# Antibody Fv substitutions against ribosome maturation factor RimM

The starting design was an antibody Fv directed at RimM, a ribosome maturation factor from Actinomycetes.

Target sequence: MFIVDTADLPTIDDPDEFYDHELEGMRVITVDGTAVGVVREVLHTAAGELLSVKADPDGREVLVPFVSAIVTSVSRETSTVCIDPPDGLLNLDQV

Starting design: VH: EVQLVESGGGLVQPGGSLRLSCAASGFTFSDHTMSWVRQAPGKGLEWVANINEDGSEKYYLDSLKGRFTISRDNAKNSLYLQMNSLRAEDTAVYYCARALFPGIYAFDPWGQGTLVTVSS VL: DIQMTQSPSSLSASVGDRVTITCRASQGIRAVLAWYQQKPGKAPKLLLYAASNLQSGVPSRFSGSGSGTDFTLTISSLQPEDFATYYCQQDYSNPLTFGQGTKVEIK

The predicted pose of the binder on its target:
Amino acid sequence: MFIVDTADLPTIDDPDEFYDHELEGMRVITVDGTAVGVVREVLHTAAGELLSVKADPDGREVLVPFVSAIVTSVSRETSTVCIDPPDGLLNLDQV
Amino acid sequence: EVQLVESGGGLVQPGGSLRLSCAASGFTFSDHTMSWVRQAPGKGLEWVANINEDGSEKYYLDSLKGRFTISRDNAKNSLYLQMNSLRAEDTAVYYCARALFPGIYAFDPWGQGTLVTVSS
Amino acid sequence: DIQMTQSPSSLSASVGDRVTITCRASQGIRAVLAWYQQKPGKAPKLLLYAASNLQSGVPSRFSGSGSGTDFTLTISSLQPEDFATYYCQQDYSNPLTFGQGTKVEIK
């Protein structure tokens, strides 16, 4: 799954490619159904693209790499990103 | 269990070459971005180069481009650093390090390091 | 390039003290920052990633906070084994850069 620049907005032909603004506002859930939060922003870092997720319920920033090893599906229809993160990546139980 | 072991350091004259190796074990080597980081004696850490999982993308500290080449052999679970045209300022302990997660360059573990001394 | 500046360069503290080390980025890096501990003659050890996420096996007395440009590493109750140099590292932008280090000495 890939994120492309939004400077000019032609229709993206590849269903696995997304503009940043398409991902912003999507809900993030884990494969076991746990709610994580809402995508606030896409960060373009040295290691690739990260989803900056505003976590439920505390509002902290959770960084989710936008790579196929972690992101299992993205649904435009339901505005949902489903993830299967490796242990320790998200630390959802830390305050 | 997860281990990285560097080798190939030593004493070399300015203008010389060395090839460092890093043997990996205890994890699926081909799933991880790998890195070289160096530390001059008594100094801090300096990033040298990264190579992605299949070796198709390589990134270097700008001052080292053209002199240093990172490579990997996933069949041998090995990471390499070819260092050419060595200078005194390249004297350092060289560490190999594993990126812990895809998409985040936080490194764990690191090898024990191998010392490269560039001196006349 | 993003410069990482740590403060203080060194400190001395007693067992049981709360220790705070700061790291400042020359531009915003969000939370894309790691902390390492390095003991003399040893390789660095990852403590925290993404500014505040504690690495597995790291004692809970270590914590991290911050986003943007200003970050802190806190040791809530200093132990004798915490004698080391601590480095922050950003991976927001190439080249990856480290802070210059903070040496913690225990009396």

All structures and binding effects described here were computed, and none was measured. Numbering runs sequentially along each chain, with binder residues marked heavy or light.

In CDR-H3, heavy Phe101 lay against target Pro86 and Leu89, heavy Pro102 against target Val67, heavy Ile104 against target Pro65, and heavy Tyr105 against target Ala46 and Ala47. Light Arg30 formed salt bridges with target Glu41 and Glu61, hydrogen-bonded to Ser52 and touched Leu43. Light Tyr49 and Asn53 hydrogen-bonded to the target backbone at Gly88 and Leu89, respectively. Light Tyr92 rested on target Thr45 and shared a main-chain hydrogen bond with Ala46.

Each mutant was built from and compared with the template, the best design up to that point.

## The light-chain loops

Light R30H ranked higher than the starting design and became the template. In CDR-L1, histidine gave up arginine's salt bridges and its bond to target Ser52, but stayed against target Leu43 and both touched and hydrogen-bonded to Glu61. A compact polar ring may fit this partly acidic, partly greasy strand surface better than a long, flexible cation.

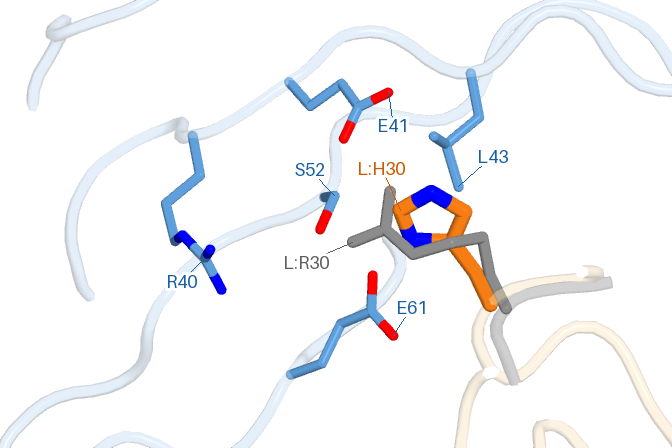
Light R30H near target Glu41, Leu43, Ser52 and Glu61, with the old side chain gray, the new one orange and the target's residues blue. In every panel, a dashed line is a polar contact in that particular model; some don't hold up in repeat predictions, and the text doesn't count them.

Light S52G/L54V left the ranking about level and was not kept. These CDR-L2 positions only grazed the target loop around Asn91 and Gln94, before and after, so shortening their side chains probably removed little of use.

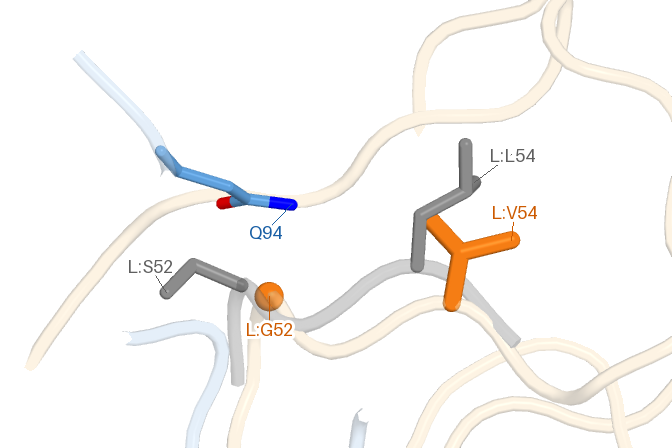
Light S52G/L54V beside target Gln94.

Light D91P also scored about the same, and the template stood. The CDR-L3 aspartate had brushed target Thr45, Ala46 and Ala47, whereas proline brushed only Ala46. Heavy Ile104 gained a contact with target Leu50, without evident benefit.

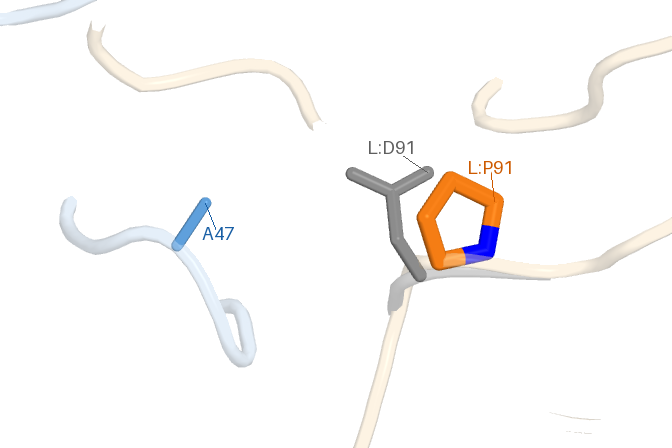
Light D91P beside target Ala47.

Light Y92L was inferior by the score. Leucine preserved both the contact with target Thr45 and the main-chain bond to Ala46, so the contacts did not explain the decline. A flat ring may sit better here than a branched aliphatic group.

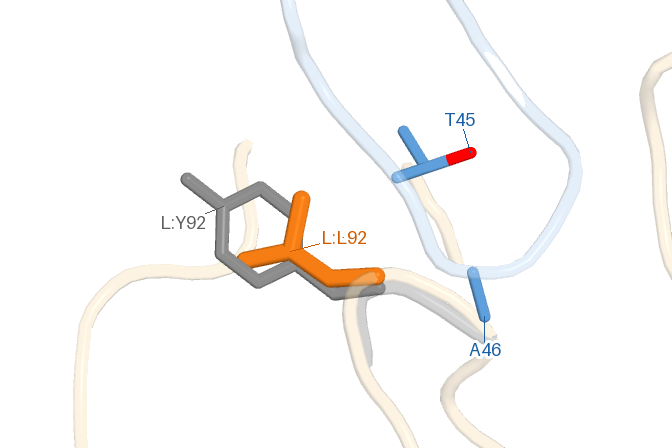
Light Y92L with target Thr45 and Ala46.

## CDR-H3 and the light-chain contacts

Heavy G103F with light H30N was far less likely to bind, by the model. No reliable bound arrangement emerged, leaving the new contacts unknown. Heavy Gly103 had sat close to target Thr45, Ala47, Leu50 and Pro65, where a phenyl ring might not fit. The simultaneous loss of the light-chain histidine could also have been responsible.

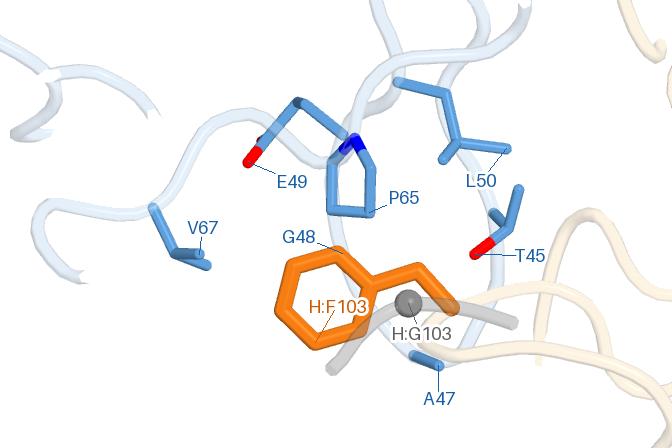
Heavy G103F among target Thr45, Ala47, Leu50, Pro65 and Val67.

Predicted binding was weaker for heavy F101W with light D91K. The tryptophan kept target Pro86 but lost Leu89, and the lysine found no lasting partner. Light Asn53 gained a bond to the backbone of target Gly88 as light Tyr49 lost its own. Contacts from heavy Tyr105 to target Ala46 and from light Asn53 to target Asn91 also disappeared. Either the larger ring or the reversed charge may have unsettled the fit.

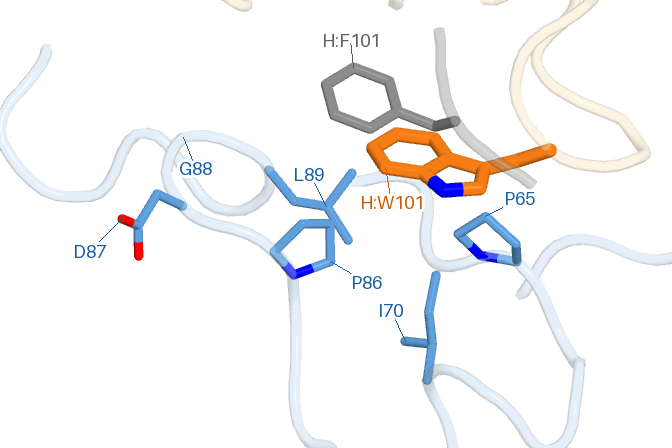
Heavy F101W near target Pro65, Ile70, Pro86 and Leu89.

Light H30W ranked lower. Tryptophan lay against target Glu41 and Leu43 but lost histidine's contact and hydrogen bond with Glu61. Together with the arginine result, this suggested that the site preferred a modest polar side chain to a large one.

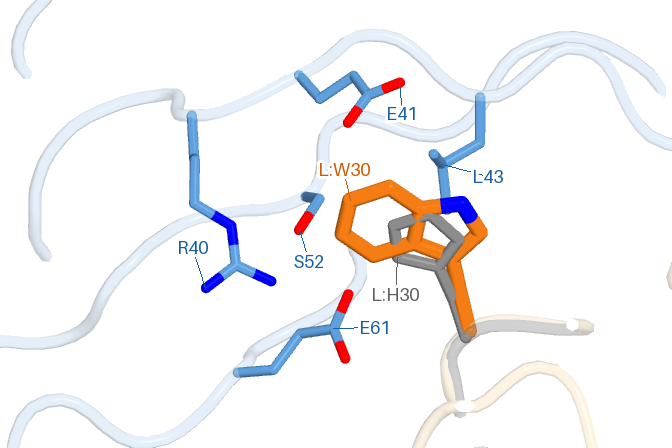
Light H30W with target Glu41, Leu43, Ser52 and Glu61.

Heavy F101I with light Y92H made little difference to the score and was set aside. Isoleucine lost phenylalanine's hold on target Pro86 and Leu89, while histidine kept the main-chain bond to target Ala46 but left Thr45. The bond from light Tyr49 to target Gly88 also went. New contacts may have compensated, as light Ala31 met target Leu63 and light Ser67 hydrogen-bonded to target Glu61.

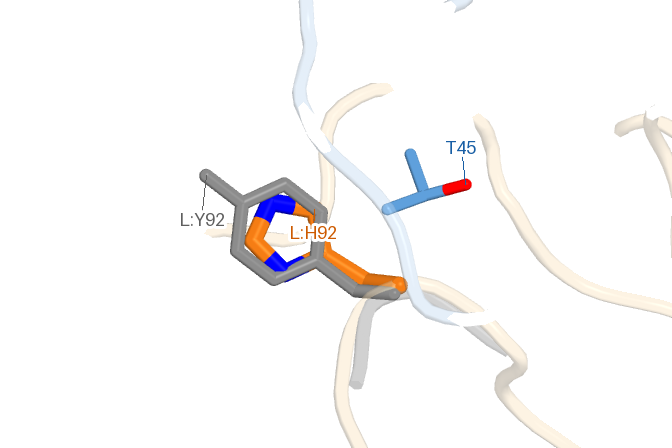
Light Y92H beside target Thr45.

Heavy P102L with light Y92R was inferior to the template by the score. Proline had nestled against target Val67, whereas leucine only skimmed that region. Arginine traded the target Thr45 contact for a hydrogen bond to the His44 backbone, retaining the Ala46 bond. Losing proline's rigidity or tyrosine's ring could each account for the result.

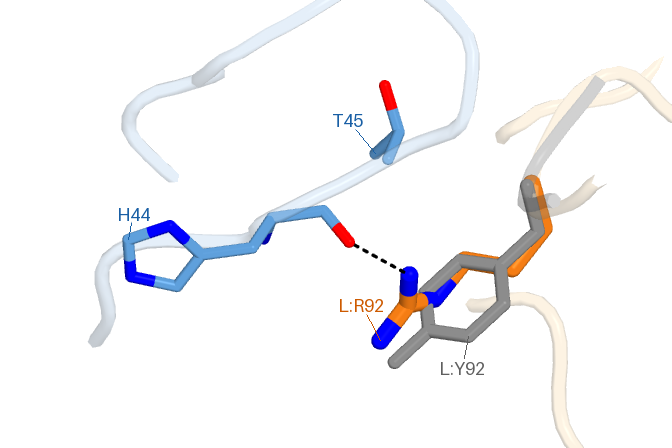
Light Y92R with target His44 and Thr45.

Heavy G103E with light L54I gave weaker predicted binding. Glutamate pressed against target Gly48, Pro65 and Val67, while light position 54 remained marginal to target Asn91. Light Ala31 reached target Leu63, and light Ser52 and Ser67 bonded to target Asn91 and Glu61, respectively, but light Tyr49 lost its bond to target Gly88. The added contacts may not have repaid the cost of putting a carboxylate against a nonpolar surface, although that substitution was not tested alone.

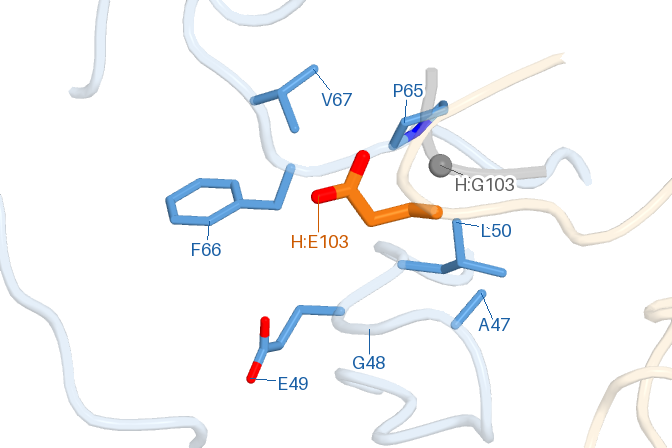
Heavy G103E near target Gly48, Leu50, Pro65 and Val67.

Light Y92I/S93M ranked below the template. Isoleucine retained the target Thr45 contact and the Ala46 bond, and methionine, like serine, hardly reached Ala46. The contacts again offered no explanation, though the result echoed that of leucine at light position 92.

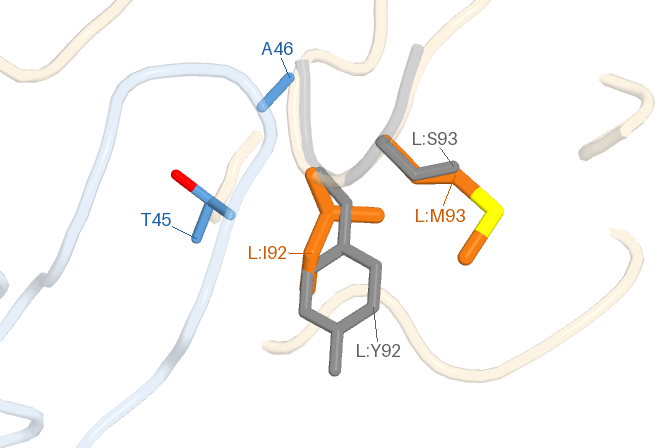
Light Y92I/S93M with target Thr45 and Ala46.

## CDR-L1, CDR-L2 and the adjoining framework

Light A31I/N53T was far superior by the score and became the template. Alanine had scarcely reached the target strand, whereas isoleucine lay across its Glu61, Val62 and Leu63. Threonine exchanged asparagine's bonds to target Leu89 and Asn91 for one to Arg60. Light Tyr49 picked up the target Leu89 backbone, light Ala50 met target Leu63, and light Ser52 made a backbone bond with target Gln94. Light His30 lost its bond to target Glu61. Filling the space over the strand with a branched hydrophobe plausibly helped, but the two substitutions were not tested separately.

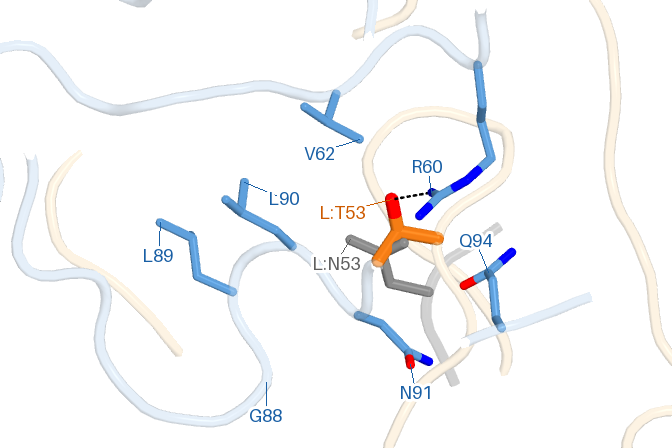
Light N53T near target Arg60, Val62, Leu89 and Asn91.

Light T53F was less likely to bind than this new template, by the model. Phenylalanine touched target Val62, Leu90 and Asn91 but could not keep the hydrogen bond to Arg60. Light His30 regained its bond to target Glu61, while the links from light Ile31, Tyr49 and Ser52 to target Val62, Leu89 and Gln94, respectively, were lost. The site seemed to suit a small hydrogen-bonding residue better than a bulky nonpolar one.

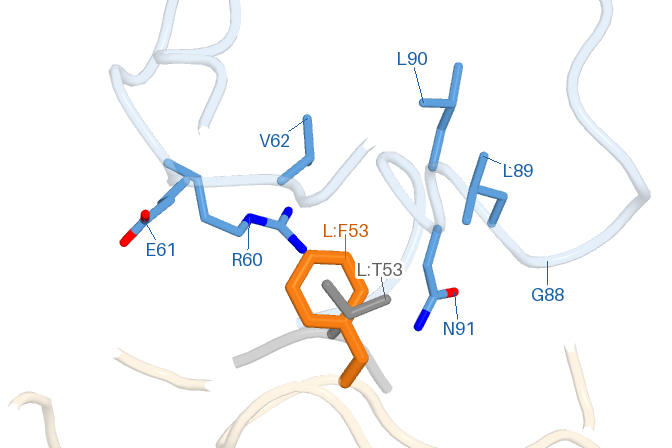
Light T53F among target Arg60, Val62, Leu90 and Asn91.

Light Y49V/T53N ranked about even with the template, which was retained. Valine at this framework position lost tyrosine's bonds to the backbone of target Gly88 and Leu89. Asparagine released target Arg60, but bonded to the Leu89 backbone and touched Asn91, perhaps covering for the tyrosine. Light His30 again bonded to target Glu61, while light Ile31 lost target Val62 and light Ser52 lost target Gln94. That the ranking held without threonine pointed indirectly to light Ile31 as important in the earlier gain.

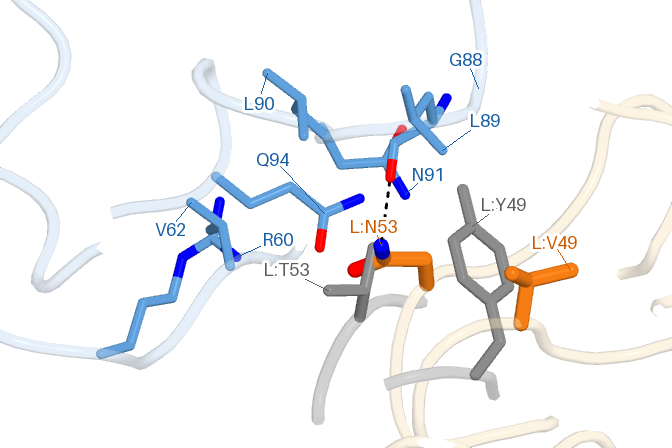
Light Y49V/T53N near target Arg60, Gly88, Leu89 and Asn91.

Predicted binding was far weaker for light H30M/I31W, and the model found no dependable placement for the Fv. In the template, histidine had hydrogen-bonded to target Glu41 and touched Leu43, while isoleucine covered target Glu61 through Leu63. Methionine lacks histidine's polar ring and tryptophan may have crowded the strand, but their effects could not be separated.

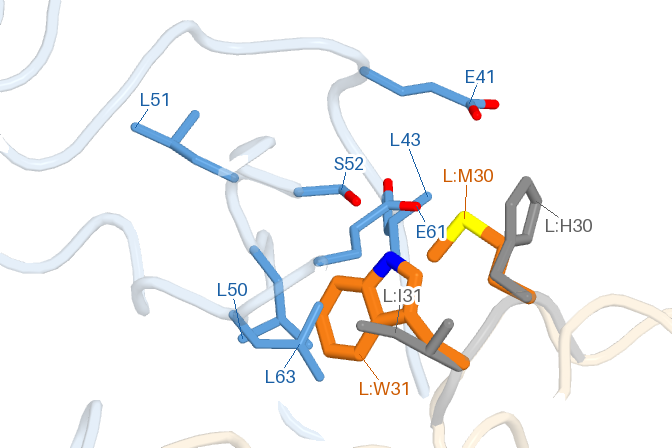
Light H30M/I31W laid onto the template's pose, near target Glu41, Leu43, Glu61 and Leu63.

## CDR-H3 beside target Pro65

Heavy I104M/A106V ranked higher and became the template. Methionine lay against target Pro65 as isoleucine had, and heavy position 106 made no persistent target contact as either alanine or valine. Light Val32 gained a contact with target Thr45, while light Ile31 lost target Val62. The gain may have been indirect, with a flexible methionine or a larger valine adjusting how the loops settled together.

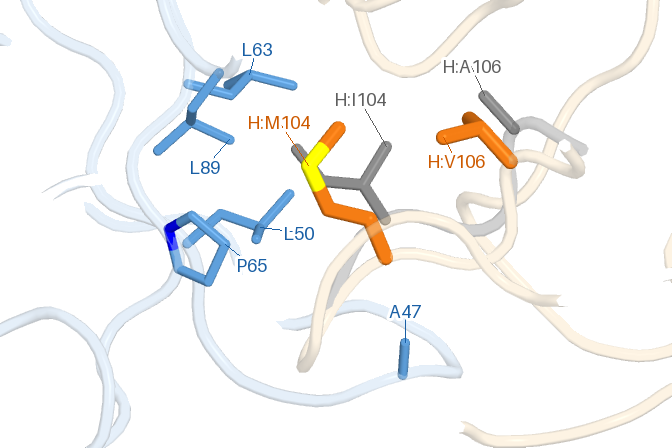
Heavy I104M/A106V near target Leu50, Leu63, Pro65 and Leu89.

## What the target wants from a binder

This last template was the best design overall, carrying light R30H/A31I/N53T and heavy I104M/A106V. It ranked far higher than the start, and its interface was modelled with confidence.

Final design: VH: EVQLVESGGGLVQPGGSLRLSCAASGFTFSDHTMSWVRQAPGKGLEWVANINEDGSEKYYLDSLKGRFTISRDNAKNSLYLQMNSLRAEDTAVYYCARALFPGMYVFDPWGQGTLVTVSS VL: DIQMTQSPSSLSASVGDRVTITCRASQGIHIVLAWYQQKPGKAPKLLLYAASTLQSGVPSRFSGSGSGTDFTLTISSLQPEDFATYYCQQDYSNPLTFGQGTKVEIK

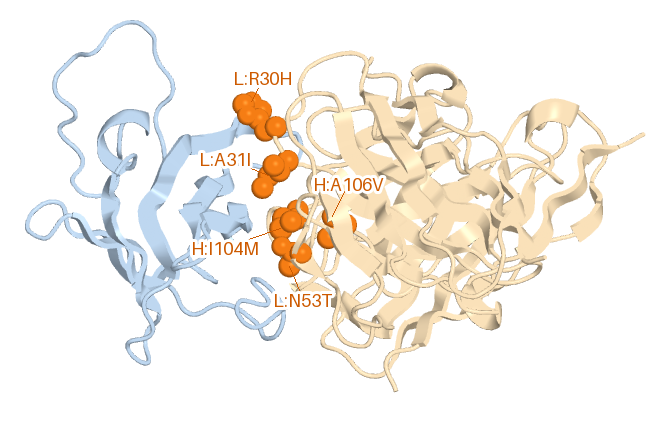
The final complex, with the target pale blue, the binder pale orange and the side chains that differ from the start as orange spheres.

Along the target strands, the predictions favored a compact polar ring at light position 30, beside target Leu43, and a medium-sized hydrophobe at light position 31, over target Glu61 and Leu63. Salt bridges to the nearby glutamates were dispensable. At light position 92, by target Thr45 and Ala46, they favored tyrosine, with histidine tolerated in one pairing.

In CDR-H3, the favored design offered largely nonpolar surfaces: heavy Phe101 at target Pro86 and Leu89, heavy Pro102 at target Val67 and Ile70, heavy Met104 at target Pro65, and heavy Tyr105 at target Ala46 and Ala47. Heavy Val106, introduced with the methionine, made no steady contact. Around target Arg60 and the loop from Gly88 to Gln94, the predictions favored hydrogen bonding, from light Tyr49 with Thr53 or, about equally, from light Asn53 with Val49.

The clearest substitutions to avoid, by the model, were tryptophan at light position 30, phenylalanine at light position 53 and leucine at light position 92. Evidence from paired substitutions also argued, less firmly, against replacing heavy Gly103 or Pro102, or putting tryptophan at heavy position 101 or light position 31.